# Fitting an antibody to a bacterial CGGC domain

The surface this antibody covers, on a bacterial CGGC domain-containing protein, is a patchwork of helices and loops with a little strand. Lysines give much of it a positive charge. Around them lie valines and alanines, a glutamate, and a proline and tryptophan at the end of the chain.

Target sequence: MARIVIIACKKVRDVTCISCMKCFKGIRERAGEFSRYQNEPLELVALGDCGDCPGLVMPKLALIKDLAKVLDSDFDVVHLGTCVVKATKTAQCPIDLEATARRIKEILGKEVVIGTHPW

Starting antibody variable domains: VH: QVQLVQSGAEVKKPGASVKVSCKGSGYIFKAYEIHWVRQAPGQRLEWIGEIQPGFGNIRYNQKFKGRVTLTVDISASTAYMELSSLRSEDTAVYYCARADFEPEDLDIWGQGTLVTVSS VL: DVVMTQSPLSLPVTPGEPASISCRSSQSLDDKYDPNDLNWYLQKPGQSPQLLIYGVSRRESGVPDRFSGSGSGTDFTLKISRVEAEDVGVYYCMQTYELPYTFGQGTKVEIK

Predicted structure:
């Protein structure tokens, strides 16, 4: 059983990929970075966003981790969404993807995958 | 059906400005980018810039920065490209095309607007 | 700017024959986190460009399966397994890896 959290770009989630429907398609099809879960059940524990520029990823994930304990809904992996990756390339998102991934691992003790759906 | 309909052909003198319109229909206008691309006679396609109506992101090819302005009227589902200080080298067919934020697919194109710059 | 170079620039074909078009970029388009920055378009005579392939290898809806795309790094290929008369026109690759987005010179496919 893989248990994951996804962090999306707030602007993209609010405007183009409303309610993260591309991520739900990617999970269903085990496409893109979800192909790592091809041979196991997958639970999406939470789907949040970066909170806005310059991003509130760390405080939001800390709250998600705390609530997950309260709800007996622990998780192992955080996905930083493909929409976040694209935003850093073309929409002036200031998030440093690799530094953020290191902080998540070091401070919150969770594995990080940069990416979700491949489209 | 999804379509983009552009304004008609223009004949301009050097030093003038032109404003080309691009009206989208059959889709949620603010959820997609509008790109502008031109093609001079016998030449390759050349990317001018893009605008995302929903979150206001605008990006220009540096070649045209200072002479091109991209705008939208969301209530009219219409994008505009204004090119100033026209030169004979700006004679081209100007296209609008929509794209998803990710991938940048440019899946639907307008019919093109011929702009002729002659003295 | 990333320069996109296509070959051949002219490709006369007989209907039913395969065709292959190469697109080479002046720098790698490999992105550790976003590997799908290359599109293919067909501009038929007198028409606007139409999308064939996006993300290197993904066919747009309605595009026949005789069209396929592949490649990585600096080298990309569009293949047509059996050319039909309606496939004539100019084919362009486009990179969306970095600004400004750029197109190849075009490959004119025509029936000989």

Residues are numbered sequentially along each chain, not by an antibody scheme. All structures and outcomes here come from computational predictions assessed at the interface, not from measurements. Each mutant is built from, and compared with, the best design so far, called the parent sequence.

## 1. Heavy-chain F101T, light-chain N36L and T96E

Combining heavy-chain F101T with light-chain N36L and T96E gives a mutant that ranks far worse. In the parent, heavy-chain Phe101 rests against target Val12, Lys86, Ala87 and Ala91. Light-chain Asn36 hydrogen-bonds to the backbone of target Pro118, and light-chain Thr96 grazes target Lys86.

The mutant cannot be placed reliably on the target. Threonine probably covers too little of the ring's nonpolar patch, though any of the changes could contribute.

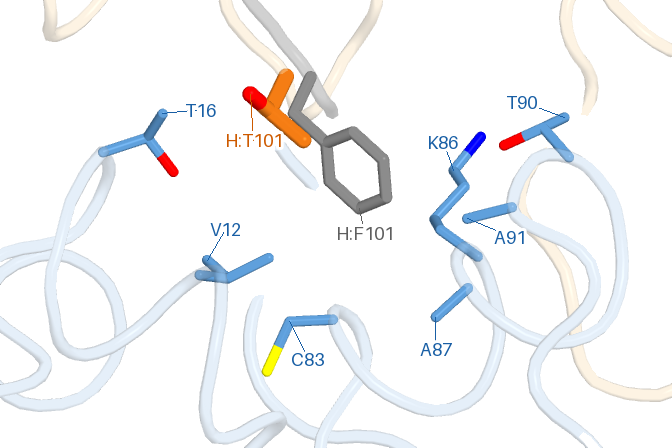
Heavy-chain F101T, with the old side chain gray, the new one orange, and target residues including Val12, Lys86 and Ala91 blue. Dashes in these pictures mark polar contacts in a single prediction; some don't hold up in repeat predictions, and the text doesn't count them.

## 2. Heavy-chain F55I

Heavy-chain F55I ranks better and becomes the parent sequence. Phenylalanine in this CDR-H2 position touches target Lys11 and Val15, while the smaller isoleucine keeps only Val15. Elsewhere, heavy-chain Phe101 gains contact with target Thr16, and heavy-chain Arg59 loses its hydrogen bond to the backbone of target Thr90. A compact hydrophobic residue may let the neighboring loops settle more comfortably.

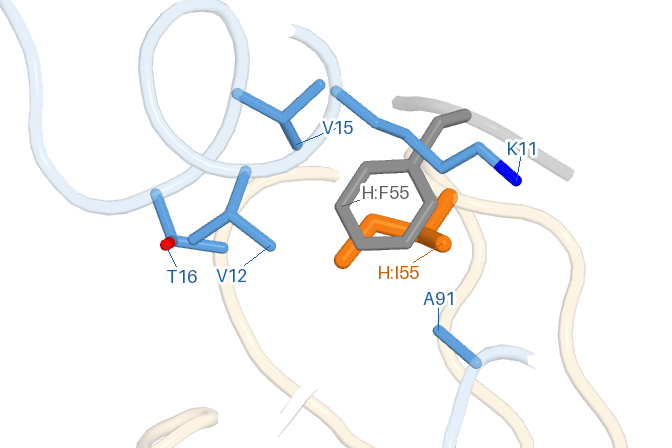
Heavy-chain F55I beside target Lys11, Val12, Val15 and Thr16.

## 3. Light-chain Y33V, N36I and R58L

With light-chain Y33V, N36I and R58L, the design ranks far worse, and no dependable complex emerges. The parent's light-chain Tyr33 lies against target Val85, Glu98 and Ile114 and hydrogen-bonds to that glutamate. Light-chain Arg58 touches target Pro118, while light-chain Asn36 now lacks a consistent partner.

Valine has neither tyrosine's reach nor its hydroxyl, a plausible cost that cannot be separated from the other changes.

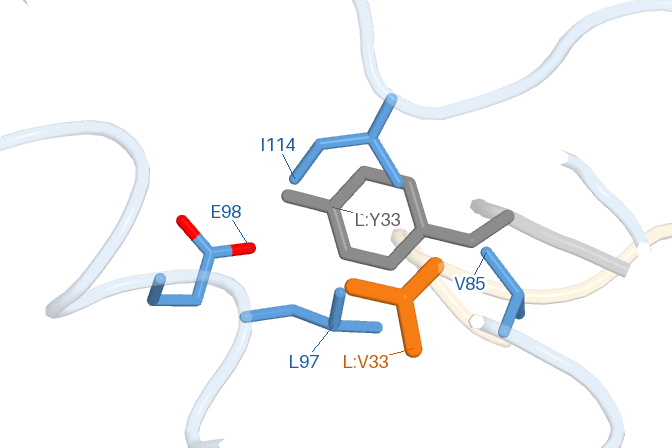
Light-chain Y33V with target Val85, Leu97, Glu98 and Ile114.

## 4. Heavy-chain K30T, light-chain V56I and L99D

The mutant carrying heavy-chain K30T and light-chain V56I and L99D ranks better, so all three changes carry forward. Heavy-chain residue 30 only brushes target Val15, as either lysine or threonine, and neither light-chain position steadily engages the target before or after.

The contacts do not explain the gain. Removing a lysine and adding an aspartate does make the antibody more negative, which might suit this lysine-rich surface.

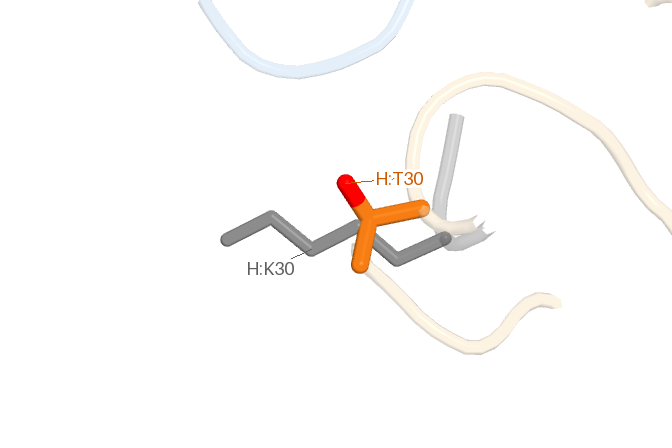
Heavy-chain K30T, with no target residue near enough to draw.

## 5. Heavy-chain N57Y and D100Q, light-chain Y33E

Together, heavy-chain N57Y and D100Q and light-chain Y33E rank far worse. Light-chain Glu33 still touches target Val85 and Ile114, but puts a negative charge beside target Glu98, where tyrosine offers a hydrogen bond. Heavy-chain D100Q reduces a salt bridge with target Lys22 to a hydrogen bond, and N57Y trades a bond to the backbone of target Thr90 for packing against Ala91 and Gln92.

Light-chain Asp37 also loses its salt bridge to target Lys89. Poorer charge matching is a likely part of the problem.

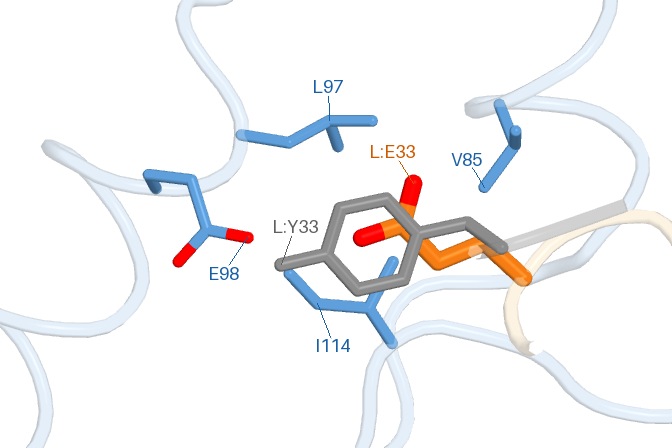
Light-chain Y33E near target Val85, Glu98 and Ile114.

## 6. Heavy-chain T30I, I55F and P103L

Heavy-chain T30I, I55F and P103L leave the ranking about the same, and the parent stays. The restored Phe55 spreads across target Lys11, Val12, Val15 and Thr16. Like the residues they replace, heavy-chain Ile30 skims target Val15 and heavy-chain Leu103 meets target Trp119.

Heavy-chain Glu102 switches its salt bridge from target Lys86 to Lys22 and gains a hydrogen bond to the Cys83 backbone, while heavy-chain Phe101 loses target Thr16. These gains and losses may cancel.

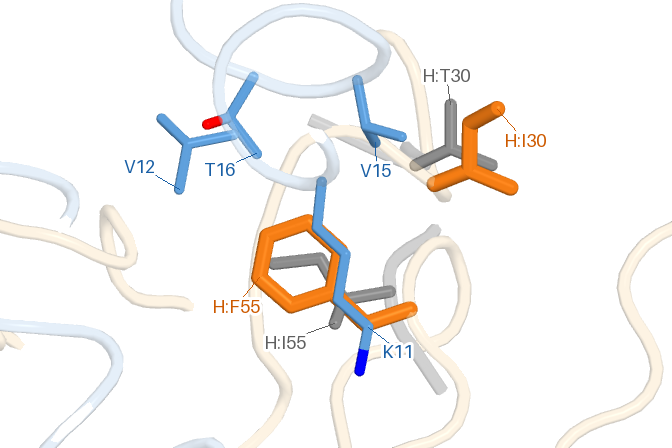
Heavy-chain I55F and T30I with target Lys11, Val12, Val15 and Thr16.

## 7. Heavy-chain A31L and F101V, light-chain Y33R

Introducing heavy-chain A31L and F101V with light-chain Y33R makes the design rank far worse. Its placement is too uncertain to read new contacts from. Heavy-chain Ala31 only grazes target Val15 and Thr16 in the parent, so suspicion falls on the loss of the two well-packed rings. Valine is hydrophobic and arginine could in principle pair with target Glu98, but neither reproduces an aromatic shape.

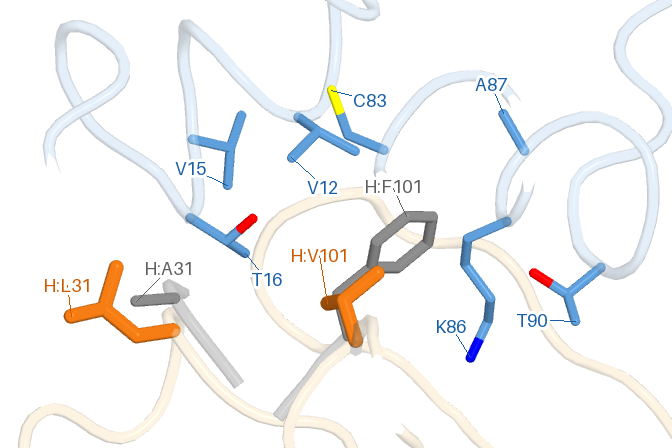
Heavy-chain F101V and A31L among target residues including Val12, Val15, Thr16 and Lys86.

## 8. Light-chain N36M

On its own, light-chain N36M ranks about level with the parent and is not kept. Methionine reaches target Pro118 and Trp119, where asparagine has no lasting contact. The nonpolar pairing looks sensible, but the added packing brings no clear predicted benefit, perhaps because it restrains a flexible side chain.

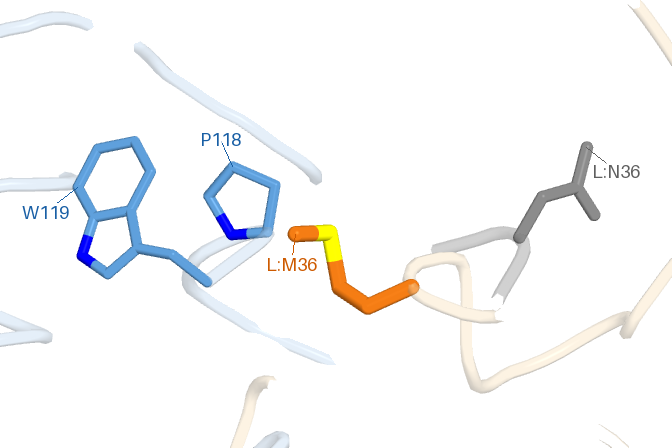
Light-chain N36M by target Pro118 and Trp119, with the old binder overlaid on the new pose.

## 9. Heavy-chain N57S and F101S, light-chain Y101K

This mutant combines heavy-chain N57S and F101S with light-chain Y101K, and it ranks far worse. No trustworthy arrangement is predicted, so the clues come from the parent. The serines remove the heavy-chain Phe101 ring and the Asn57 amide, whose residue hydrogen-bonds to the backbone of target Thr90. Light-chain Tyr101 lightly touches target Lys86 and Thr90, so a lysine there could add repulsion to the lost packing.

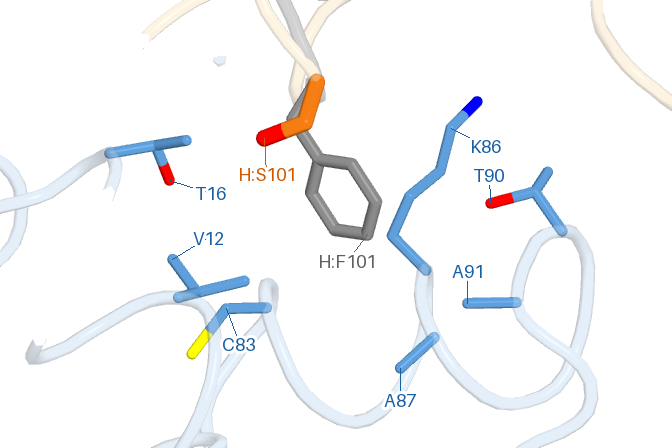
Heavy-chain F101S with target Val12, Thr16, Lys86, Ala87 and Ala91.

## 10. Heavy-chain P103L, light-chain N36M and D37N

Heavy-chain P103L plus light-chain N36M and D37N ranks better, making this the new parent sequence. Heavy-chain Leu103 keeps proline's contact with target Trp119. Light-chain Met36 just reaches target Pro118, and light-chain Asn37 gives up aspartate's salt bridge to target Lys89.

Heavy-chain Glu102 again moves its salt bridge from target Lys86 to Lys22 and bonds to the Cys83 backbone. Mutant 6 shares both this shift and P103L, suggesting that replacing proline lets CDR-H3 rearrange. That mutant does not improve, however, and neither does N36M alone, so the credit stays with the combination.

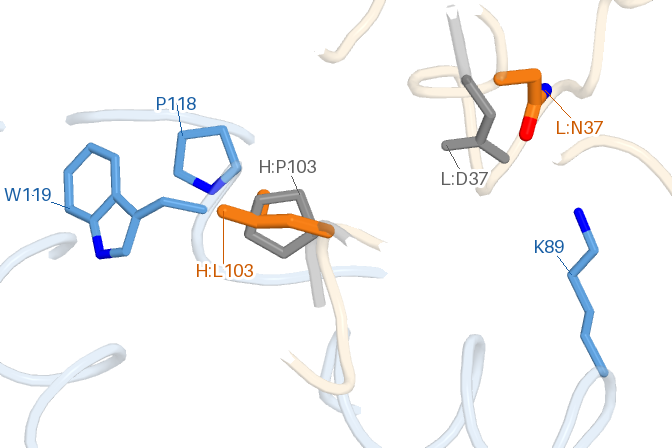
Heavy-chain P103L and light-chain D37N with target Lys89, Pro118 and Trp119.

## 11. Heavy-chain Q52W and E102Y, light-chain Y33Q

The ranking hardly moves with heavy-chain Q52W and E102Y and light-chain Y33Q, and the parent is retained. Heavy-chain Trp52 turns a glancing contact into packing against target Val12, Val15 and Thr16. Heavy-chain Tyr102 exchanges glutamate's salt bridge for broad contact with target residues including Lys22, Cys83, His117 and Trp119.

Light-chain Gln33 loses target Val85 but keeps Ile114 and the hydrogen bond to Glu98. That bond may make glutamine tolerable, or the new heavy-chain rings may mask a cost.

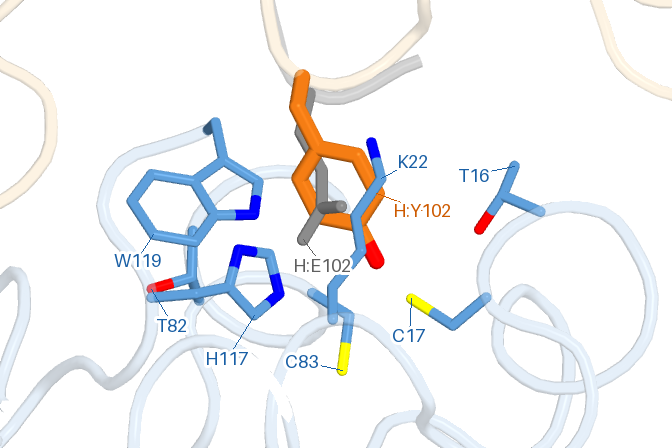
Heavy-chain E102Y amid target residues including Lys22, Cys83, His117 and Trp119.

## 12. Heavy-chain E33D and E104Q, light-chain M36N

Heavy-chain E33D and E104Q with light-chain M36N rank much like the parent, which stays. All three sit at the margins. Heavy-chain residue 33 has no steady partner either way, heavy-chain residue 104 shifts a faint contact from target Thr90 to Lys86, and light-chain residue 36 still skims target Pro118. Such loose involvement probably explains the tolerance.

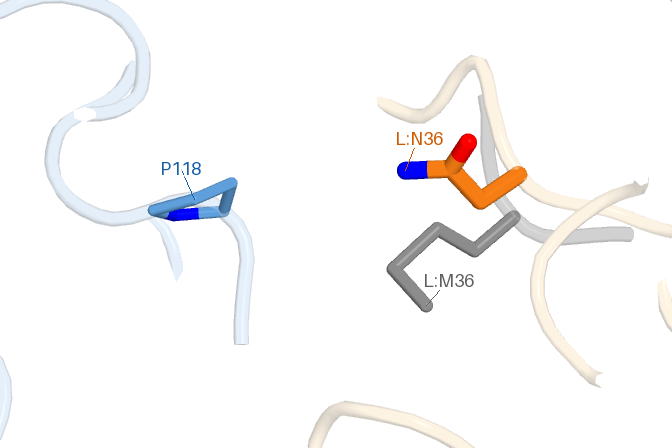
Light-chain M36N next to target Pro118.

## 13. Heavy-chain E104R, light-chain Y33W and N37H

With heavy-chain E104R and light-chain Y33W and N37H, the mutant ranks worse. Heavy-chain Arg104 brings a positive charge close to target Lys86. Light-chain Trp33 adds contact with target Leu97 but loses the hydrogen bond to Glu98, while light-chain His37 remains peripheral. Heavy-chain Glu102 also loses its bond to the backbone of target Cys83. Repulsion and lost hydrogen bonds seem to outweigh the larger ring's packing.

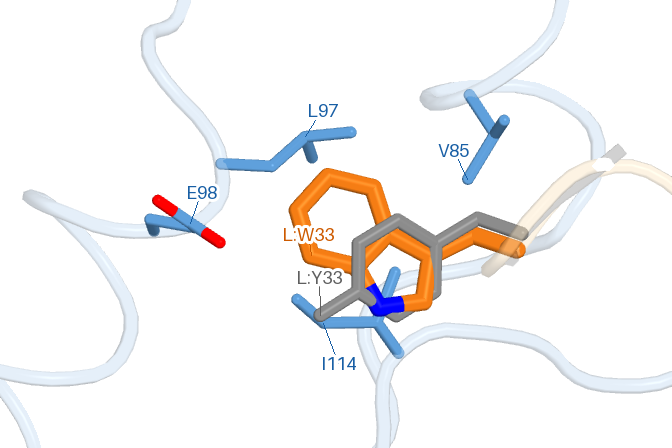
Light-chain Y33W with target Val85, Leu97, Glu98 and Ile114.

## 14. Light-chain M36N, N37T and T96V

Light-chain M36N, N37T and T96V roughly tie with the parent and are not adopted. The restored Asn36 hydrogen-bonds to the backbone of target Pro118, while the other two changes remove marginal contacts with target Lys89. These positions appear to have some latitude.

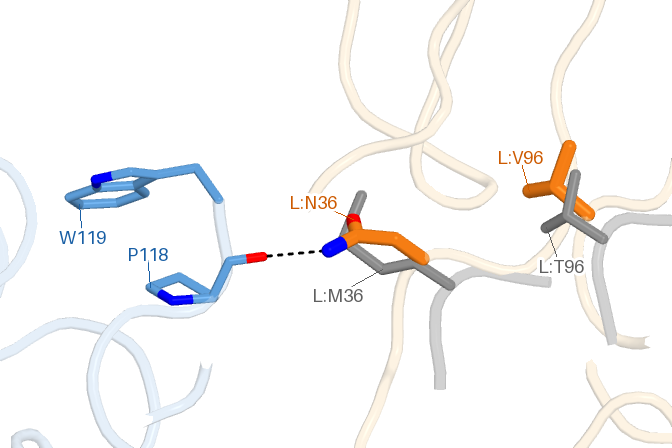
Light-chain M36N and T96V with target Pro118 and Trp119.

## 15. Light-chain D31E

Light-chain D31E ranks about the same, leaving the parent in place. Aspartate and the longer glutamate both form a salt bridge with target Lys89, whose flexible side chain can probably accommodate either length.

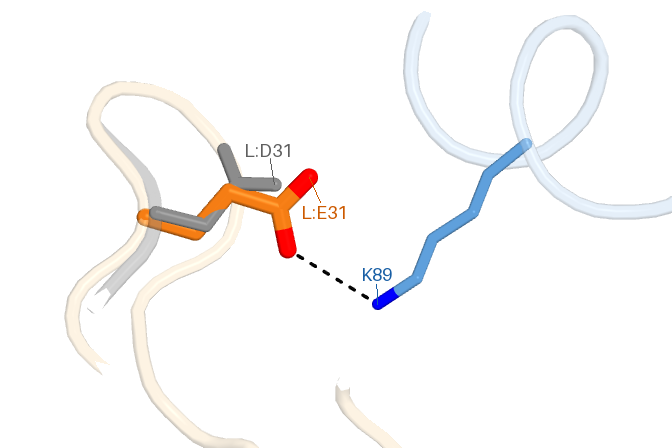
Light-chain D31E beside target Lys89.

## What this target wants from a binder

The best design is mutant 10, which ranks far better than the start, with a moderately confident predicted interface. It carries heavy-chain K30T, F55I and P103L and light-chain N36M, D37N, V56I and L99D.

Final sequence: VH: QVQLVQSGAEVKKPGASVKVSCKGSGYIFTAYEIHWVRQAPGQRLEWIGEIQPGIGNIRYNQKFKGRVTLTVDISASTAYMELSSLRSEDTAVYYCARADFELEDLDIWGQGTLVTVSS VL: DVVMTQSPLSLPVTPGEPASISCRSSQSLDDKYDPMNLNWYLQKPGQSPQLLIYGISRRESGVPDRFSGSGSGTDFTLKISRVEAEDVGVYYCMQTYEDPYTFGQGTKVEIK

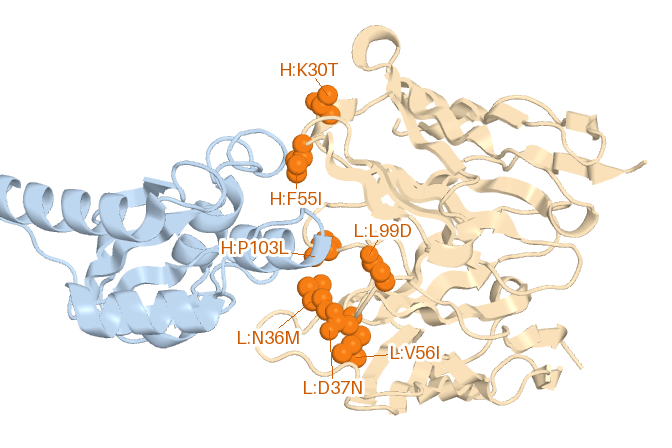
The final complex, with the target pale blue, the antibody pale orange, and side chains that differ from the start as orange spheres.

The predictions favor two aromatic anchors. Heavy-chain Phe101 covers the patch around target Val12, Ala87 and Ala91, and every mutant replacing it with something smaller ranks far worse. Light-chain Tyr33 combines packing against target Val85 and Ile114 with a hydrogen bond to Glu98, and the only replacement that holds level keeps that bond. Neither position is changed alone, so both roles are inferred.

Around these anchors, the favored design meets lysines with acids: heavy-chain Asp100 and Glu102 for target Lys22, light-chain Asp31 (glutamate also serves) for target Lys89, and light-chain Asp34 for target Lys86 and Lys89. Heavy-chain Asn57 supplies a hydrogen bond to the backbone of target Thr90. Aliphatic side chains suit the flanks, with heavy-chain Ile55 on target Val15 and heavy-chain Leu103 on target Trp119.

The predictions argue against shrinking the anchors to small residues, placing an acid beside target Glu98, or bringing positive charge near target Lys86. Extra packing alone does not reliably improve the ranking.